# Redesigning a nanobody against a YciI family protein

Our target is a YciI family protein from Luteolibacter, possibly just one domain of it.

Target sequence: MQFVLLIIHADPARWNSLTTDQRNEVHEACGVWHQELVDKGVAVHAVGLQAPDTTTVVRQKSGSVIVTDGPFSESKEVIGGFEIIDCASKEEAIAIAGRFPALDAGAVIEVRPTVTGPCKD

Starting nanobody: DVQLQASGGGSVQAGGSLRLSCVASQNIDKFYYLGWYRQVPGSQRERVALIGFDSTNYAGSVEGRFTISRDNAKNSIYLQMNNLKPEDSAVYYCRASFLSSYWGQGTQVTVSS

Co-folded model of the target and the binder:
């Protein structure tokens, strides 16, 4: 079964309270966590995202494609990246997410099952 | 406030074996991972072996010869070192990771030809 682990920077004050060395330790530990998923054959794909100020928004308006700079939302909770995993159950996906080191540093993970096939509801 | 105490180093002839131990002052279940590193004077510490929740990782130079293991009930990790070579001579350090890096004091391993 495939799940998206959506990594959200939910508490920037917590992250900013860490020292540079502590942030580096969390990043290294997240790398080890990811490598364990690779070694188990669970990791499908993982991407980190740049800051929201690099965002471009594309939408349709009155039959035209409109392109604007900047984030869609001004929320403090920012998507930082995602991991796609293939594991046996939702319980396993939750356990994997629960070991993510950045949960101690202000991150939250949304665990969401994927749909099968293209563009299905 | 996390203390790691490494032991088991010593002198051994090439082809011999040693087993290193590292005991933590606290429950090791909380750490993201634990591991063994080694350092030769004048060089950077290099990773030897890591143990995570349910996987292990080894430096290529030790793969097939060294085995890392953990015993949560004893708050300990181990490094079984077999078929030792002179180039394995170093100070060996254990490490635990949780928001910070915690290092044990080193234990000397000396392998003579």
């Amino acid at each position: 079964m495939q799940f998206v682990l959506l990594i959200i920077h939910a508490d920037p004050a917590r992250w900013n309270s860490l020292t540079t060395d502590q942030r580096n330790e969390v990043h290294e530990a997240c790398g080890v966590w990811h490598q364990e998923l690779v070694d188990k054959g669970v990791a499908v794909h993982a991407v980190g995202l740049q800051a929201p100020d690099t965002t471009t928004v594309v939408r349709q308006k009155s039959g035209s494609v409109i392109v604007t700079d900047g984030p869609f939302s001004e929320s403090k909770e920012v998507i930082g990246g995602f991991e796609i995993i293939d594991c046996a159950s939702k319980e396993e996906a939750i356990a994997i997410a629960g070991r993510f080191p950045a949960l101690d540093a202000g991150a939250v993970i949304e665990v969401r099952p994927t749909v099968t096939g293209p563009c299905k509801d | 406030d996390v203390q790691l105490q490494a032991s088991g180093g010593g002198s051994v002839q090439a082809g011999g074996s040693l087993r290193l131990s590292c005991v933590a002052s606290q429950n090791i279940d909380k750490f993201y991972y634990l591991g063994w590193y080694r350092q030769v004077p004048g060089s950077q510490r290099e990773r030897v072996a890591l143990i995570g929740f349910d996987s292990t990782n080894y430096a290529g130079s030790v793969e097939g010869r060294f085995t890392i293991s953990r015993d949560n009930a004893k708050n300990s990790i181990y490094l079984q070192m077999n078929n030792l070579k002179p180039e394995d001579s170093a100070v060996y350090y254990c490490r635990a990771s949780f928001l910070s890096s915690y290092w044990g004091q080193g234990t000397q391993v000396t392998v003579s030809s």

Residues are numbered sequentially along each chain, not by an antibody scheme. All structures and outcomes here are computer predictions, not measurements.

The binder sits against a largely helical surface. In CDR1, its Tyr32 and Tyr33 cover target Ala29. In CDR2, Phe53 and Asp54 meet target Glu36, Lys40 and Arg99, while CDR3 reaches the acidic target residues Glu25, Glu28 and Asp104. Each round edits the current lead, initially this design.

## Round 1

Binder Thr56, in CDR2, only grazes target Asp39. Would the binder bind better or worse after Thr56Asn?

Result: Worse, the prediction says. No reliable pose emerges, which so faint an original contact does not explain.

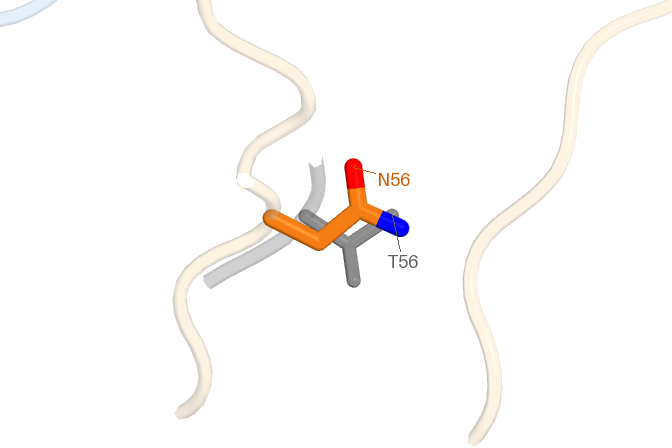
Thr56Asn on the earlier pose, with the old side chain gray, the new one orange and no target residue (blue in these close-ups) near enough to draw. Throughout, dashed lines are the polar contacts of just the one model drawn; the text goes by what most predictions agree on, which may be fewer bonds.

## Round 2

Binder Tyr32 rests on target Ala29 and Pro101, hydrogen bonding to Asp104 and the Pro101 backbone. Binder Phe53 lies against target Arg99, its backbone bonded to Glu36. What do Tyr32Leu and Phe53Asp do to the strength of the complex?

Result: They are predicted to weaken it, leaving the pose uncertain. Leucine cannot make tyrosine's side-chain hydrogen bonds, and aspartate puts negative charge near target Glu36; either might be responsible.

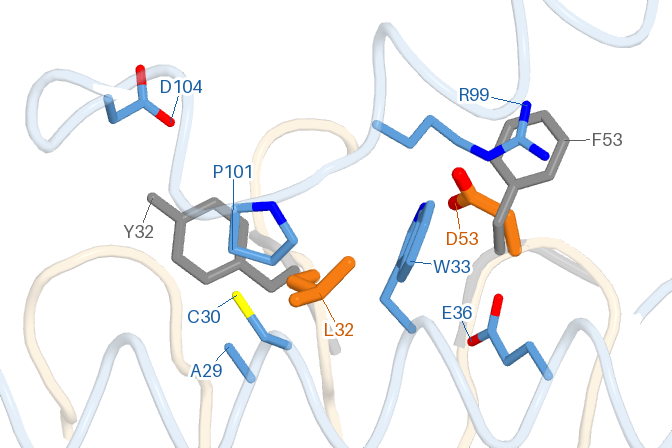
Tyr32Leu and Phe53Asp on the earlier pose, near target Ala29, Glu36, Arg99, Pro101 and Asp104.

## Round 3

Binder Phe53 still leans on target Arg99, and Ser97, in CDR3, hydrogen bonds to target Glu25. Do Phe53Ile and Ser97Asp reduce the binder's hold?

Result: Yes, the modelled hold is reduced, with no dependable placement. The aspartate may repel target Glu25, though losing the ring at 53 could also matter.

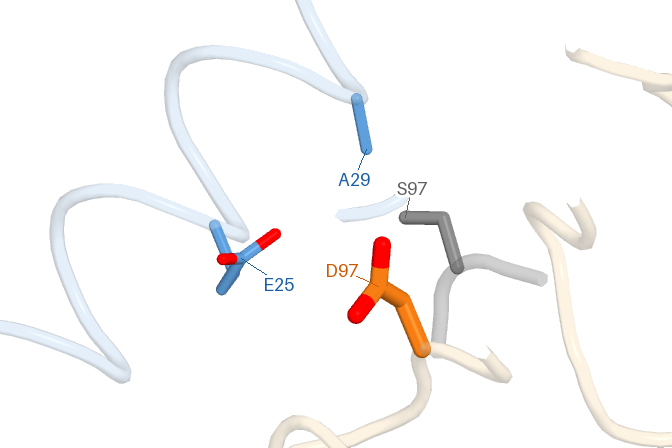
Ser97Asp beside target Glu25 and Ala29.

## Round 4

Binder Leu99, in CDR3, packs against target Asp104, and Phe53 against target Arg99. Is binding better or worse after Phe53Trp and Leu99Tyr?

Result: Worse, apparently, and the model cannot settle on a pose. Both side chains grow, so crowding is one possible cause.

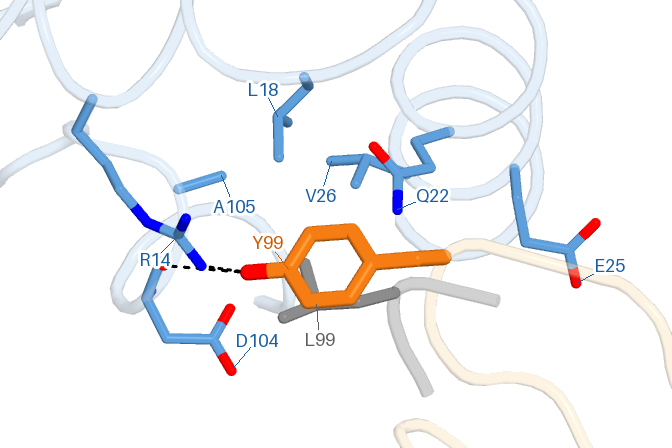
Leu99Tyr near target Leu18, Gln22, Val26 and Asp104.

## Round 5

Binder Ser100, in CDR3, brushes target Gln22 and Glu25. What does Ser100Asn do to the complex?

Result: It strengthens the predicted complex and becomes the current lead. An amide could suit these polar neighbours, but Asn100 touches them just as lightly, so the contacts leave the gain unexplained.

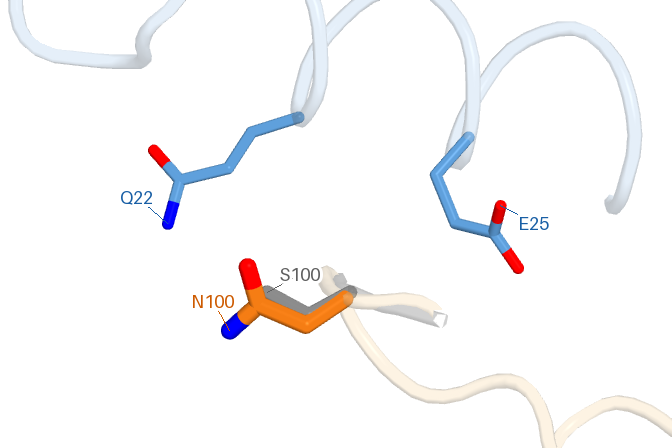
Ser100Asn beside target Gln22 and Glu25.

## Round 6

In the current lead, binder Tyr32 lies on target Ala29 and Pro101 and bonds to Asp104. Binder Asp54 touches target Lys40 and forms a salt bridge with Arg99. Do Tyr32Trp and Asp54Trp loosen the hold?

Result: No, the computed hold becomes far firmer, and both edits are carried forward. Trp32 keeps the earlier contacts and adds packing on target Glu25, Val26 and Asp104. Trp54 spreads across target Trp33, Glu36, Leu37, Lys40, Ile96 and Arg99, with a backbone hydrogen bond to Glu36. Binder Ser55 gains bonds to target Glu36 and Asp39.

Burying more nonpolar surface probably outweighs the lost salt bridge, though we cannot divide the credit between the tryptophans.

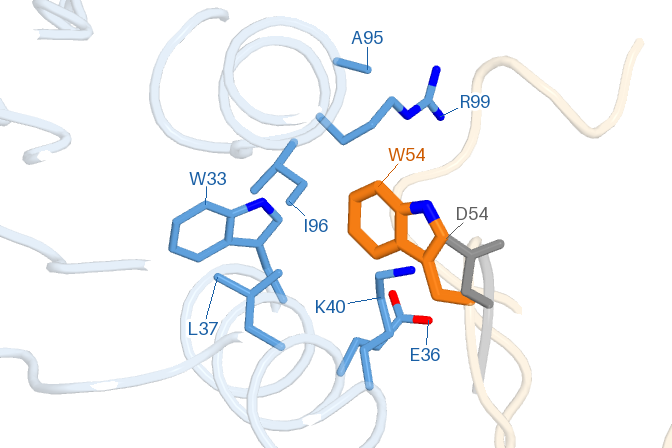
Asp54Trp among target Trp33, Glu36, Leu37, Lys40, Ile96 and Arg99.

## Round 7

Binder Tyr33 covers target Ala29 and Val32, while Ser97 bonds to target Glu25. Would binding be better or worse with Tyr33Glu and Ser97His?

Result: Far worse, by prediction, with no trustworthy pose. Glutamate likely suits neither the nonpolar patch nor nearby target Glu28, and histidine may be too bulky for serine's place.

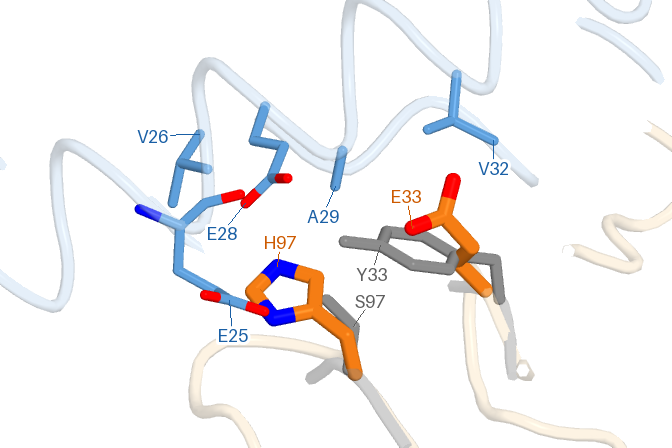
Tyr33Glu and Ser97His on the earlier pose, near target Glu25, Glu28, Ala29 and Val32.

## Round 8

Binder Arg95, in CDR3, forms salt bridges with target Glu25 and Glu28, and Phe53 rests on target Arg99. What do Phe53Leu and Arg95Lys do to the complex?

Result: They weaken it in the model. Leu53 keeps phenylalanine's partners, but Lys95 bridges only to target Glu25. Binder Tyr33 gains contacts with target Glu25 and Glu28, and Leu99 with Leu18. The cost could lie in the missing bridge, or in losing a flat ring against arginine.

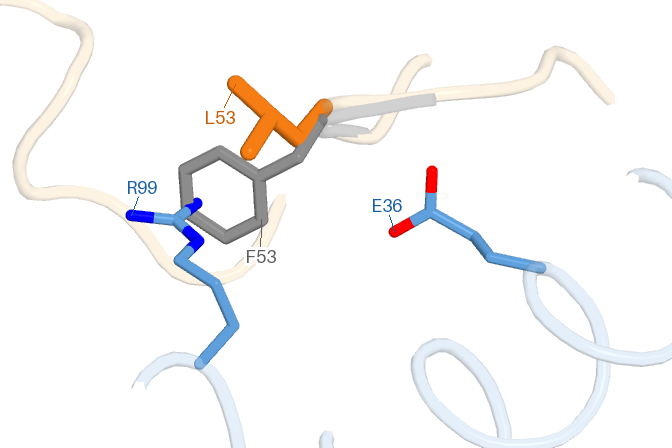
Phe53Leu beside target Glu36 and Arg99.

## Round 9

In CDR3, binder Phe98 packs against target Asp104, while Leu99 skims several target residues, including Arg14, Leu18 and Val26. Do Phe98Leu and Leu99Arg reduce the hold?

Result: Yes, the expected hold drops sharply, and the pose is unresolved. Losing the ring may remove useful packing, while arginine brings charge into partly nonpolar surroundings.

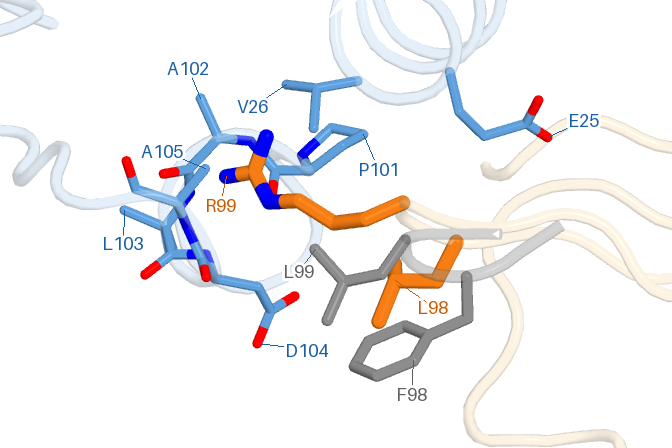
Phe98Leu and Leu99Arg on the earlier pose, near target Glu25, Val26, Pro101 and Asp104.

## Round 10

Binder Trp54 occupies the target patch around Trp33, Leu37 and Ile96, next to Phe53 on target Arg99. Is binding better or worse after Phe53Tyr and Trp54Ser?

Result: Far worse, as computed. Ser54 only hydrogen bonds to target Glu36. Tyr53 packs on target Glu36 and Arg99 but lacks the backbone bond, and binder Ser55 loses its bonds to target Glu36 and Asp39. Small packing gains elsewhere seemingly cannot make up for vacating the patch.

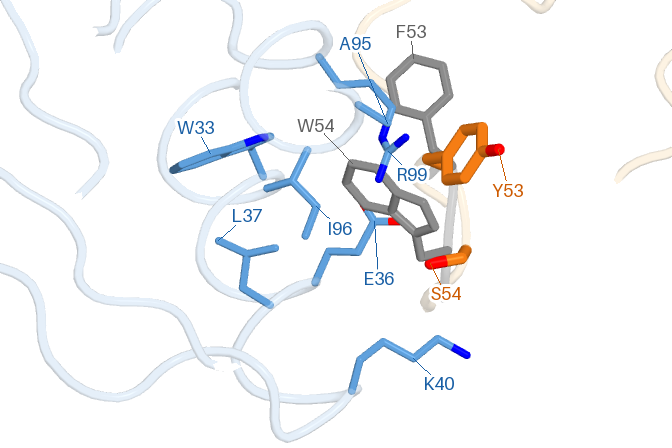
Phe53Tyr and Trp54Ser near target Trp33, Glu36, Leu37, Ile96 and Arg99.

## Round 11

Binder Trp54 still fills that patch, and Ser97 bonds to target Glu25. What do Trp54Gln and Ser97Lys do to the complex?

Result: They greatly weaken the predicted complex, and no convincing pose remains. Glutamine probably cannot replace the broad ring, and lysine, despite its complementary charge, may be too long.

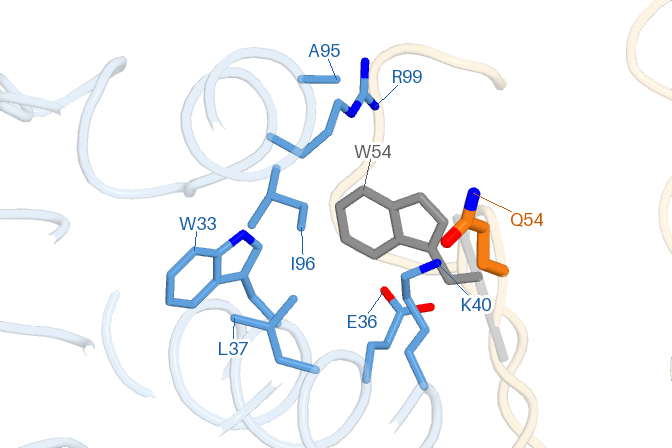
Trp54Gln on the earlier pose, among target Trp33, Leu37, Lys40, Ile96 and Arg99.

## Round 12

Binder Trp32 spans target Glu25, Val26, Ala29, Pro101 and Asp104. Binder Ser101, in CDR3, hydrogen bonds to target Glu25. Do Trp32Ser and Ser101His loosen the hold?

Result: Yes, the modelled hold is much reduced, without a reliable pose. Serine would leave most of tryptophan's footprint bare, and histidine may disturb the bond to target Glu25.

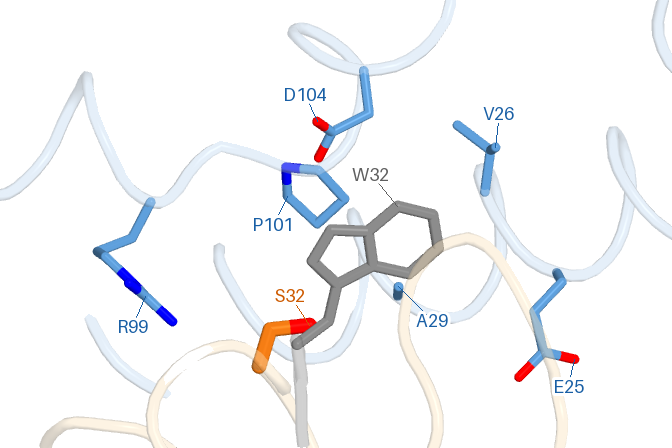
Trp32Ser on the earlier pose, near target Val26, Ala29, Pro101 and Asp104.

## Round 13

Binder Phe31, in CDR1, has only glancing contact with target Arg99. Would binding be better or worse after Phe31Trp?

Result: Worse, according to the prediction. Trp31 finds no consistent target partner, so its extra surface appears wasted, although that alone does not explain the decline.

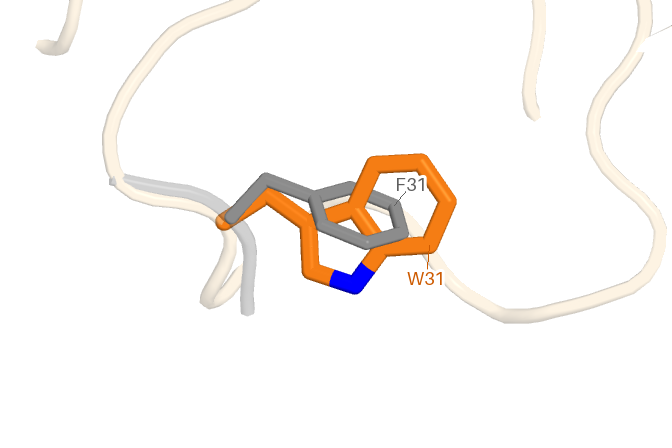
Phe31Trp, with no target residue near enough to draw.

## Round 14

Binder Asn57, in CDR2, has no lasting target contact, and Arg95 pairs with target Glu25 and Glu28. What do Asn57Arg and Arg95Lys do to the complex?

Result: They strengthen it in the model, giving a new current lead. Arg57 packs on target Gln35 and forms a salt bridge with Asp39. Lys95 keeps target Glu25, while binder framework residue Arg47 takes up Glu28 and Tyr33 gains contacts with both.

Positive charge now seems better spread across the target's acids. Arg95Lys also appeared in the weaker variant of round 8, which points toward Arg57, but neither edit is tested alone.

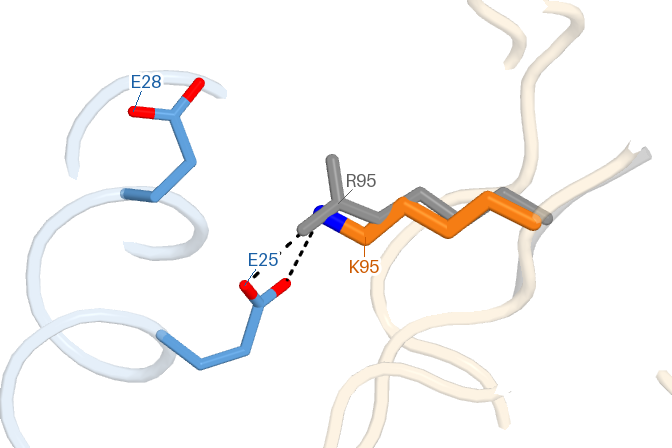
Arg95Lys beside target Glu25 and Glu28.

## Round 15

Binder Lys95 pairs with target Glu25, and Phe98 lies against target Asp104. Do Lys95His and Phe98Trp reduce the hold?

Result: Yes, the predicted hold is far weaker, and the binder sits differently. His95 meets target Gln50, while Trp98 touches target His9, Pro12, Trp15 and Asn16. Mostly neutral histidine may fail to secure the original site, or the larger ring may not fit there.

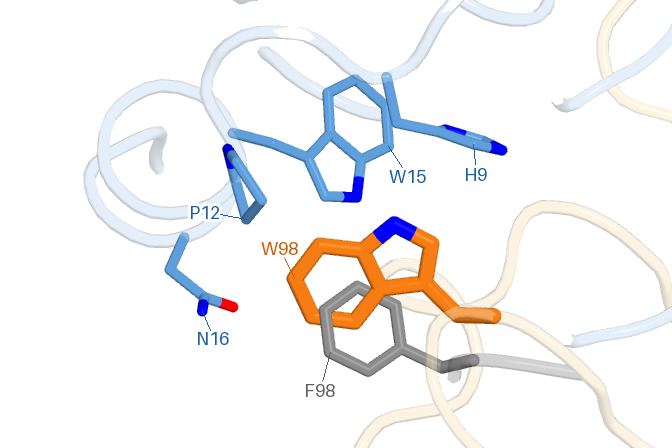
Phe98Trp near target His9, Pro12, Trp15 and Asn16, with the old binder laid onto the new pose.

## Round 16

In the current lead, binder Leu99 packs on target Leu18, and Asn100 hydrogen bonds to target Gln22. Is binding better or worse after Leu99Gln and Asn100Glu?

Result: Far worse, the model suggests, with the pose left in doubt. Glutamine gives up a hydrophobic match, and glutamate may be repelled by target Glu25.

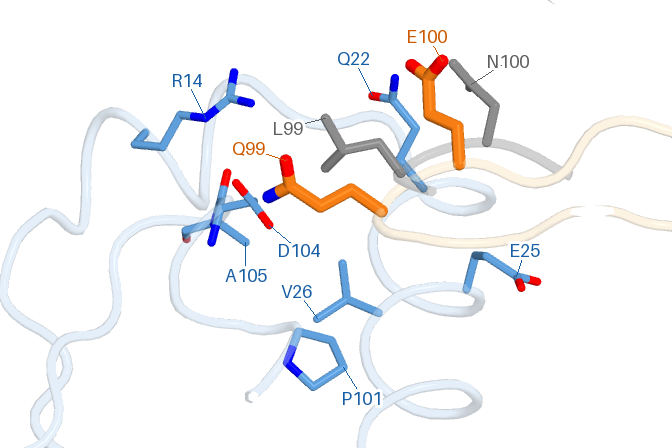
Leu99Gln and Asn100Glu on the earlier pose, near target Gln22, Glu25, Val26 and Asp104.

## What this target wants

The best design comes from round 14 and carries Tyr32Trp, Asp54Trp, Asn57Arg, Arg95Lys and Ser100Asn. Its interface is confidently modelled, and it is predicted to bind far better than the start.

Final nanobody: DVQLQASGGGSVQAGGSLRLSCVASQNIDKFWYLGWYRQVPGSQRERVALIGFWSTRYAGSVEGRFTISRDNAKNSIYLQMNNLKPEDSAVYYCKASFLNSYWGQGTQVTVSS

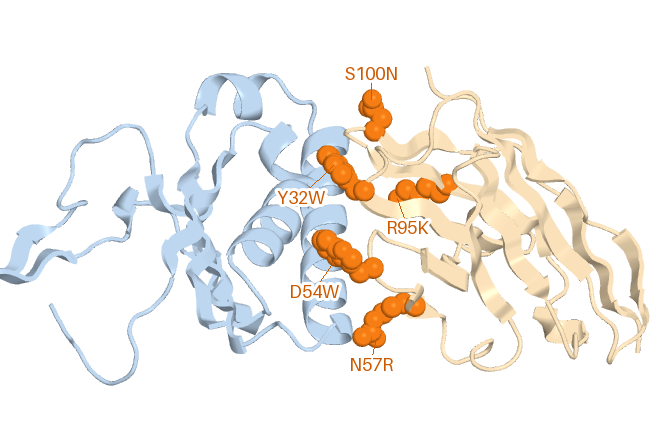
The final complex, with the target pale blue, the binder pale orange and side chains that differ from the start as orange spheres.

The predictions favor two broad aromatic anchors on the binder: Trp32 over target Val26, Ala29 and Pro101, and Trp54 against target Trp33 and Ile96. Around them, they favor keeping the binder's Tyr33, Phe53, Phe98 and Leu99 for packing.

The target's acids appear to want positive partners, with binder Lys95 at Glu25, Arg47 at Glu28 and Arg57 at Asp39. Small, neutral polar residues at binder positions 55, 97, 100 and 101 supply hydrogen bonds.

Since most edits come in pairs, the warnings are inferences. The predictions discourage adding acidic side chains near the target's glutamates, shrinking either anchor, replacing Phe53 or Ser97, and adding bulk at binder positions 31, 98 or 99.